Interviewer: The target is CyaY, an iron-sulfur cluster assembly protein from Neisseriales, with this sequence: MTESEFLNLTDGIFSRIEAAIDDAGTDADYLTNGNVLEIEFDNGSKIVVNRHTANQELWIAAKSGGYHFARSGEQWIAARDGAEFFSTLSAAIRDASGEDFQLEA

The starting design is an 88-residue minibinder: STEERRRREAAEQAMRDHLADFREVISVVGADARRSGKLDVDVVKVIYASAAEFVEEAAARGEGVAELRDRVLREMKRIKDELIAEFQ

Co-folded model of the target and the binder:
Amino acid sequence: MTESEFLNLTDGIFSRIEAAIDDAGTDADYLTNGNVLEIEFDNGSKIVVNRHTANQELWIAAKSGGYHFARSGEQWIAARDGAEFFSTLSAAIRDASGEDFQLEA
Amino acid sequence: STEERRRREAAEQAMRDHLADFREVISVVGADARRSGKLDVDVVKVIYASAAEFVEEAAARGEGVAELRDRVLREMKRIKDELIAEFQ
């Protein structure tokens, strides 16, 4: 995948995350600056989602740990355990917010 | 050898790219923390640990890159420590 294709694809992913937070009414704020999307919950905790251009990976940093996902077909899959990006992010947001949340792949 | 040089140069570039990505993430996180007056220290530590792992993995794919690896890791640690200390 070219760098341009990666950036275009992941721009769409960031937009989908932002829209899902808005649509669900989750008690969280978000801010995107370039490669970094921050999600802040009202208790002050954060989830950081960013794209690593060097590896062409998506990354989630949460209190529970760091998670890295590579493009595999049309999915983003963690090499470590096969976890899927959208499921992992949804779980992190549910844990941090205390609210139900589901981000569709 | 030519292949050895190519692997070394690729490892060096990857480590520099990982440092650049780390600097960007910490800059964004830091700027937001300064506006809000609060830093999520746990998340900063996770970001640092992941970035350091990427640098170690890149270094392992090359030869003769230990000096650059150590410099990059020290710089990442210094950036992380300085940000956390700002909110002490």

How does it sit on the target?

Designer: Every structure and effect discussed here is a model's prediction, plausible but unverified by measurement. Two binder helices lie across the target's sheet. On the first, V25 and V28 meet target N33, V36 and N50. On the second, V43, V46 and I47 cover the area around target V48 and A61. In the connecting loop, binder D40 hydrogen bonds to the backbone of target K46.

Interviewer: For binding, is the binder's A33->Q variant an upgrade or a downgrade?

Designer: A predicted downgrade. Alanine and glutamine at this first-helix position both only graze target K46. Elsewhere, binder V25 loses target V36 and binder V43 loses target V48, though the local contacts don't explain why. The start remains the working design.

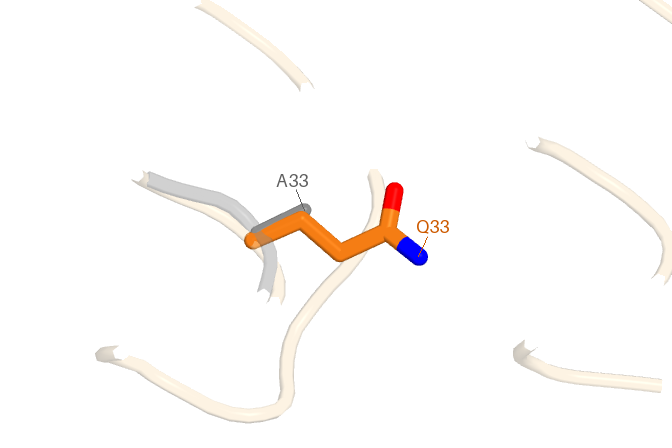
Binder A33->Q, with the old side chain gray and the new orange; target residues, blue in close-ups, are too distant to appear here. In every panel, a dashed line is a polar contact in that particular model; the discussion ignores those that don't recur across predictions.

Interviewer: In what direction, if any, would V25->E move binding?

Designer: Downward, in the model. Valine rests against target V36 and N50. Glutamate hydrogen bonds to N50 and touches target W59, but with the binder in a different pose. A charge probably fits poorly where the valine sits.

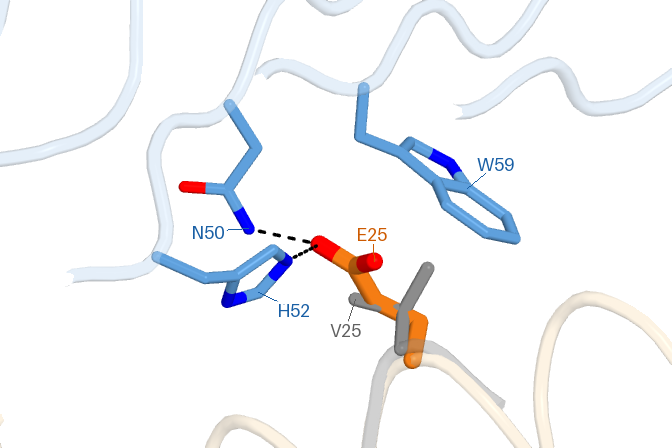
Binder V25->E near target N50, H52 and W59, with the old binder laid onto the new pose.

Interviewer: Should I prioritize V28->K when choosing which binders to make?

Designer: No, predicted binding falls sharply. Valine nestles against target N33 and V36, whereas the lysine variant cannot be placed reliably. With no new contacts to read, I can only infer that a long, charged side chain suits this spot badly.

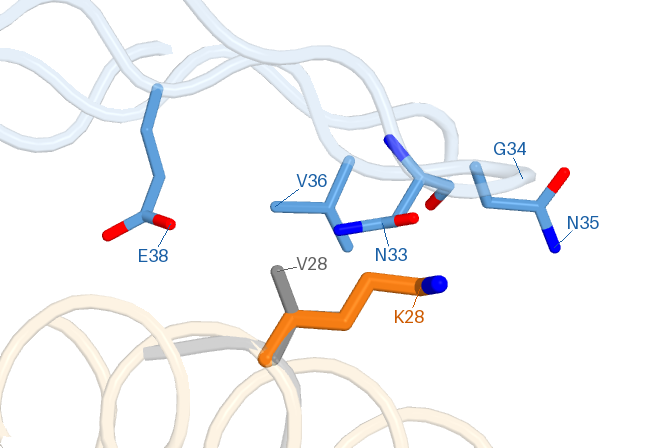
Binder V28->K laid onto the earlier pose, near target N33, N35 and V36.

Interviewer: Does V46->L retain, exceed or fall short of the working design's binding?

Designer: It is predicted to fall far short. Valine touches target A61 and G65; leucine keeps G65 but trades A61 for A62. Binder D40 loses its hydrogen bond, and binder D42 and V43 lose target K63 and A62, respectively. The extra bulk may pry this end of the interface apart.

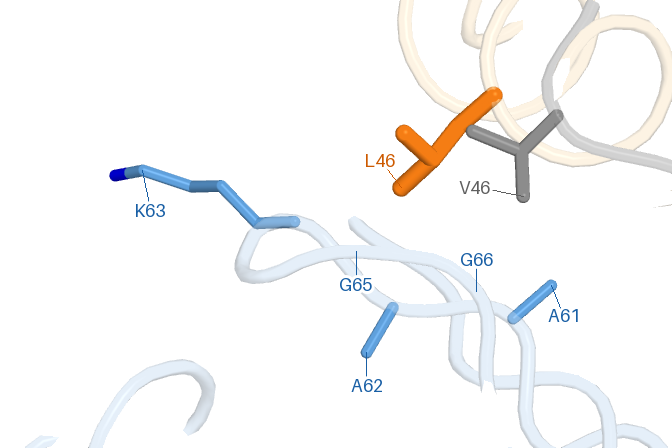
Binder V46->L beside target A61, A62, K63 and G65.

Interviewer: Does E24->T weaken or strengthen binding?

Designer: Neither; computed binding is steady. This first-helix glutamate hydrogen bonds to target N35, while threonine makes no lasting contact, so that bond seems dispensable. The working design keeps E24.

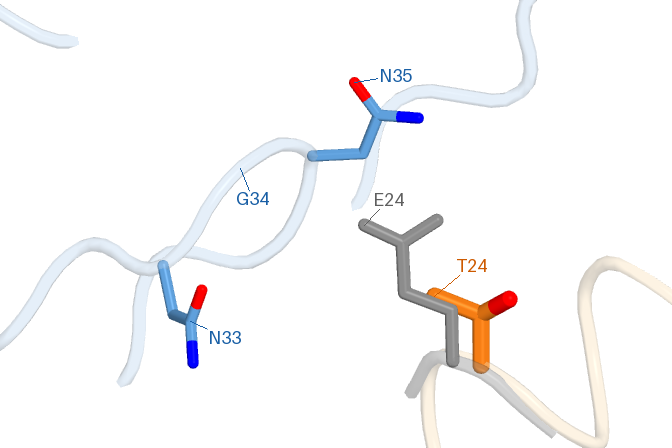
Binder E24->T beside target N33, G34 and N35.

Interviewer: Does K38->V make this a better or a worse binder?

Designer: Neither; it is expected to stay comparable. Neither side chain engages the target steadily from this loop position. Binder V43 loses target V48 at no apparent cost, and the mutation is set aside.

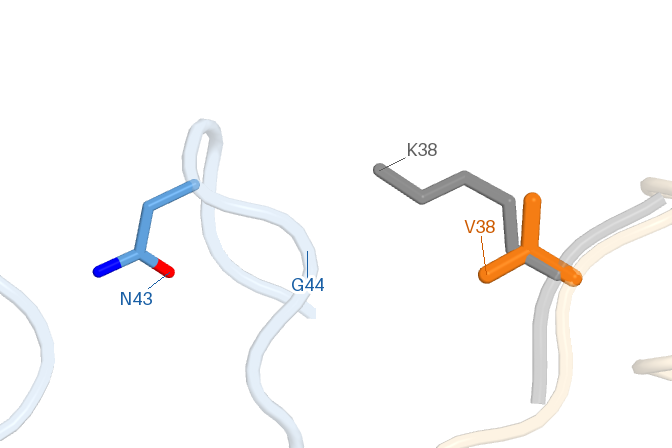
Binder K38->V near target N43 and G44.

Interviewer: Is S36->K an upgrade or a downgrade?

Designer: A predicted upgrade, and it joins the working design. Serine, on the first helix, has no stable partner. Lysine lies against target E40 and forms a salt bridge with it, despite the nearby positive charge of target K46. Binder K38 also gains a bridge to E40, and binder V43 reaches target K46. The broader contact may help, though charge need not be the cause.

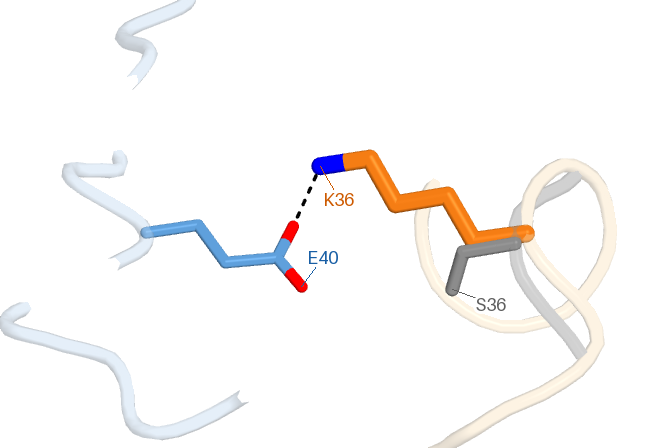
Binder S36->K beside target E40.

Interviewer: Which way, if any, would D21->N move binding?

Designer: Strongly upward in the prediction, so it is carried forward. Both residues lean on target H52 from the first helix, but asparagine adds a hydrogen bond to target N50. Its neutral amide can donate hydrogen bonds and is easier to bury than a carboxylate, which may explain the gain. Meanwhile, binder V43 picks up target V48, and binder S50 loses target W59.

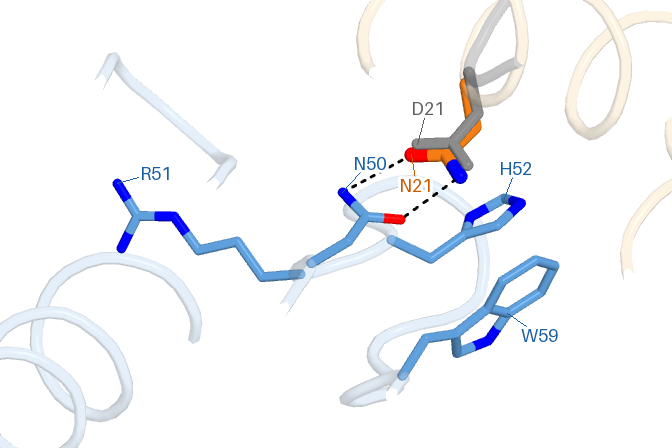
Binder D21->N among target N50, R51, H52 and W59.

Interviewer: Should I prioritize D32->T?

Designer: There is no particular reason to; modelled binding is unchanged. This first-helix aspartate forms a salt bridge with target K46 but sits near the acidic target E38 and E40. Threonine hydrogen bonds to E38 instead. Losing both attraction and repulsion may even out, and D32 stays.

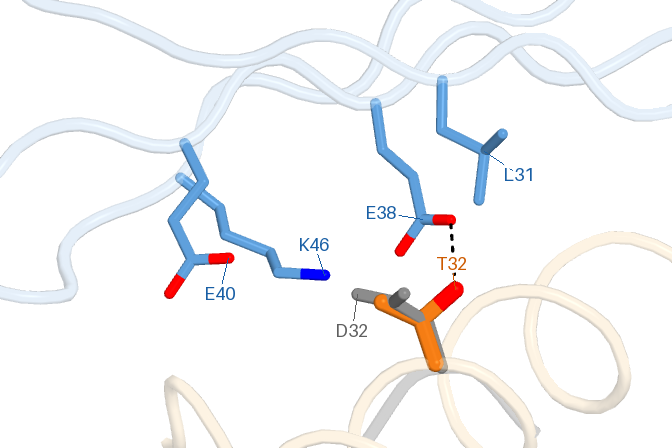
Binder D32->T among target L31, E38, E40 and K46.

Interviewer: Does N21->Q retain, exceed or fall short of the working design's binding?

Designer: It falls short, by prediction. Glutamine keeps the bond to target N50 and the contact with H52, and even adds a hydrogen bond to the backbone of target R51. The contacts don't explain the drop, although a longer side chain may cost more to hold still. N21 stays.

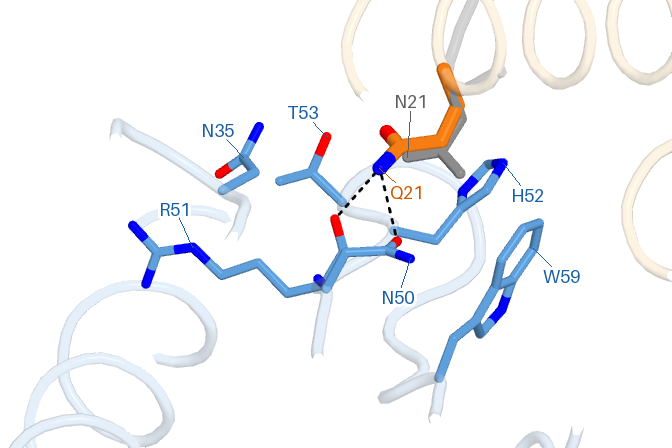
Binder N21->Q near target N50, R51, H52 and W59.

Interviewer: Does E53->L weaken or strengthen binding?

Designer: Neither, according to the model. Glutamate on the second helix forms a salt bridge with target R80. Leucine finds no regular partner, and binder V43 slips off target V48. The bridge apparently adds little, but E53 remains.

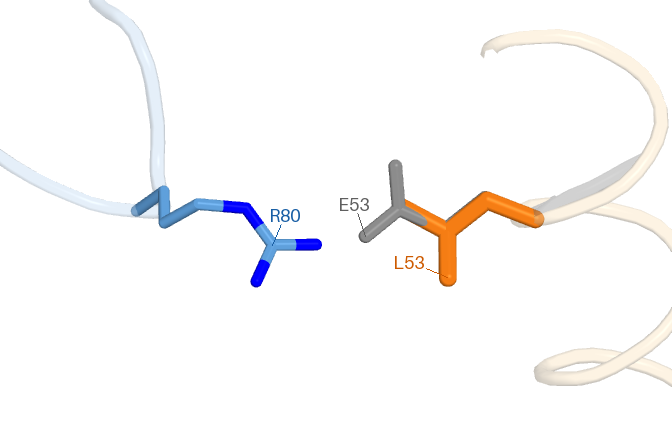
Binder E53->L beside target R80.

Interviewer: Would K36->N give a better or a worse binder?

Designer: A comparable one, as modelled. Asparagine only brushes target E40, giving up both the salt bridge and the repulsion from target K46. Second-helix contacts rearrange too, with binder V43 trading target V48 and A61 for A62. The bridge therefore looks optional in this design, which keeps K36.

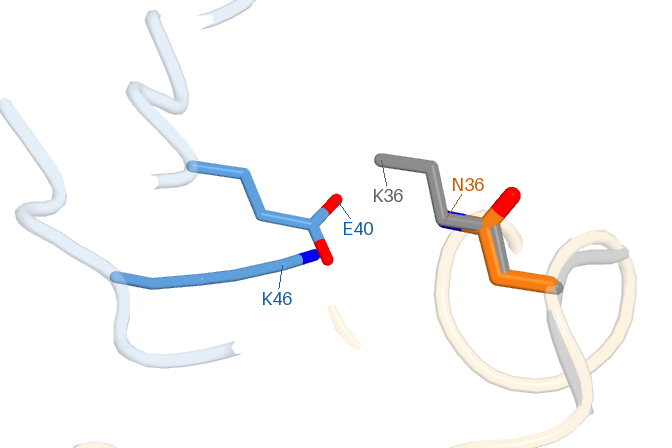
Binder K36->N near target E40 and K46.

Interviewer: Is V28->E an upgrade or a downgrade?

Designer: A large predicted downgrade. Valine's fit against target N33 and V36 gives way to hydrogen bonds with the side chain and backbone of target N35, and the binder shifts. Binder H18 and N21 find new partners but lose their bonds to target H52 and N50. Since both charges fare badly here, the site probably favors something compact and nonpolar.

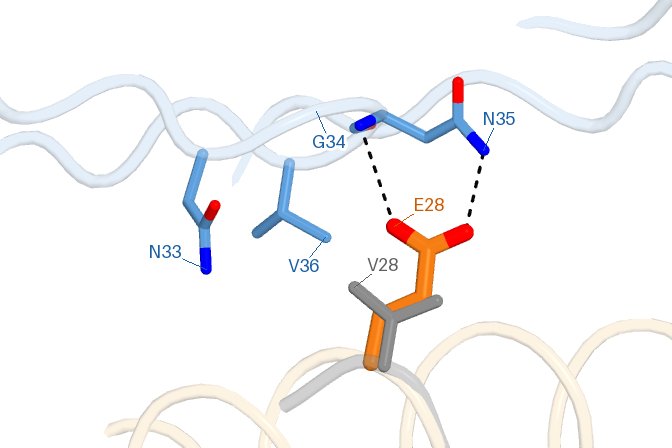
Binder V28->E near target N33, N35 and V36, with the old binder laid onto the new pose.

Interviewer: In what direction, if any, would F54->A move binding?

Designer: Upward, in the model, and the working design takes it on. Phenylalanine, on the second helix, by now contacts target W59 and H68. Alanine keeps only W59, while binder S50 gains a hydrogen bond to target H68. Removing the ring may leave room for that bond to form.

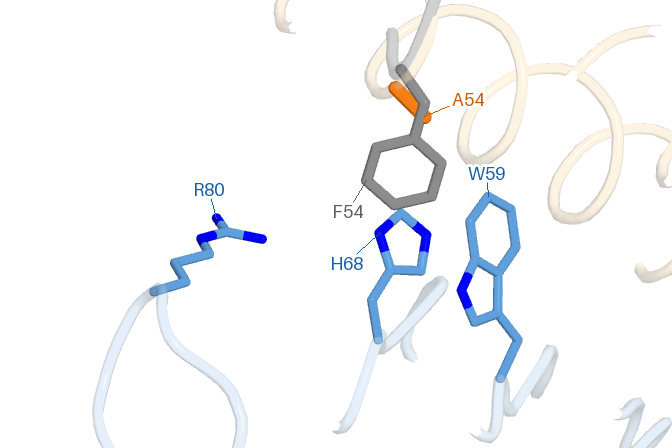
Binder F54->A near target W59, H68 and R80.

Interviewer: Does K38->Y deserve priority?

Designer: Not especially; expected binding is unchanged. Lysine's salt bridge with target E40 is replaced by a tyrosine that lies against E40 and hydrogen bonds to it. That looks like an even exchange, and K38 stays.

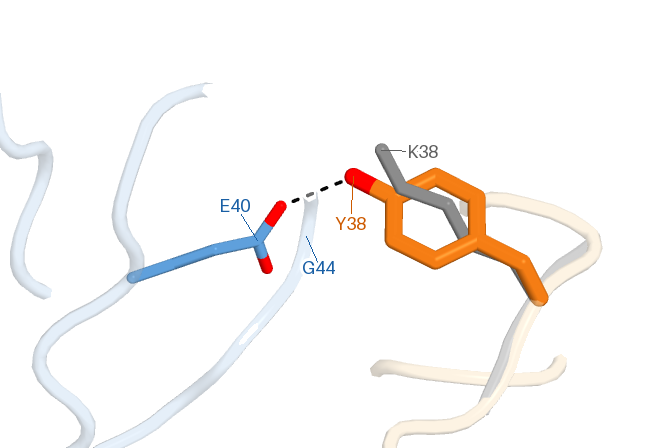
Binder K38->Y beside target E40 and G44.

Interviewer: Does V25->L retain, exceed or fall short of the working design's binding?

Designer: It is predicted to retain it. Valine at this stage touches target N50, and leucine reaches target V36 as well. The site seems to accept a larger nonpolar residue without rewarding it, so V25 remains.

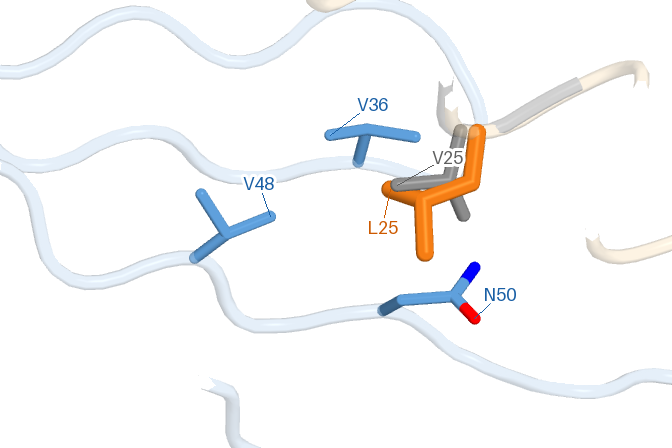
Binder V25->L among target V36, V48 and N50.

Interviewer: Which design comes out best overall?

Designer: The one carrying S36->K, D21->N and F54->A. Its predicted binding is far better than the start's, and its interface is modelled with confidence. Its sequence is: STEERRRREAAEQAMRDHLANFREVISVVGADARRKGKLDVDVVKVIYASAAEAVEEAAARGEGVAELRDRVLREMKRIKDELIAEFQ

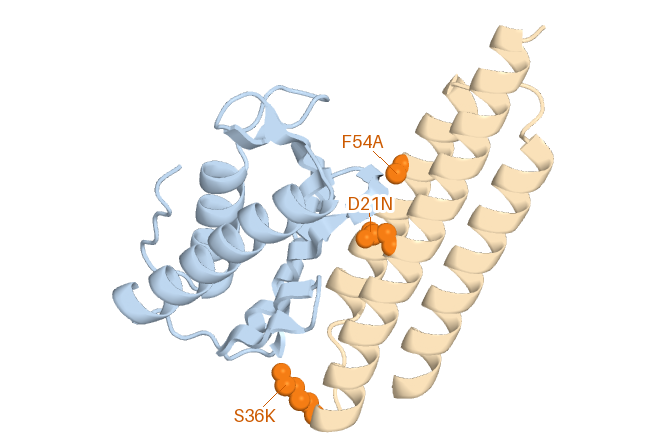
The final complex, with the target pale blue, the binder pale orange and the side chains changed by S36->K, D21->N and F54->A as orange spheres.

Interviewer: So what does this target want from a binder?

Designer: The predictions favor compact nonpolar side chains against the sheet: binder V28 on target N33 and V36, binder V46 on target A61 and G65, and valine or leucine at binder position 25. Binder V43 and I47 cover target V48 and A61, and binder D40 holds the target backbone, though no variant tests those three directly.

Beside target N50 and H52, they favor asparagine at binder position 21 over aspartate or glutamate. Near target W59 and H68, they prefer alanine to phenylalanine at binder position 54. At binder position 36, near target E40, lysine beats serine, and asparagine does about as well as lysine. Binder positions 24, 32, 38 and 53 tolerate the replacements tried.

They argue against a charge at binder position 28, glutamate at 25, leucine at 46 and glutamine at 33. An added hydrogen bond is no assurance of better predicted binding, especially when the binder changes its pose to make it.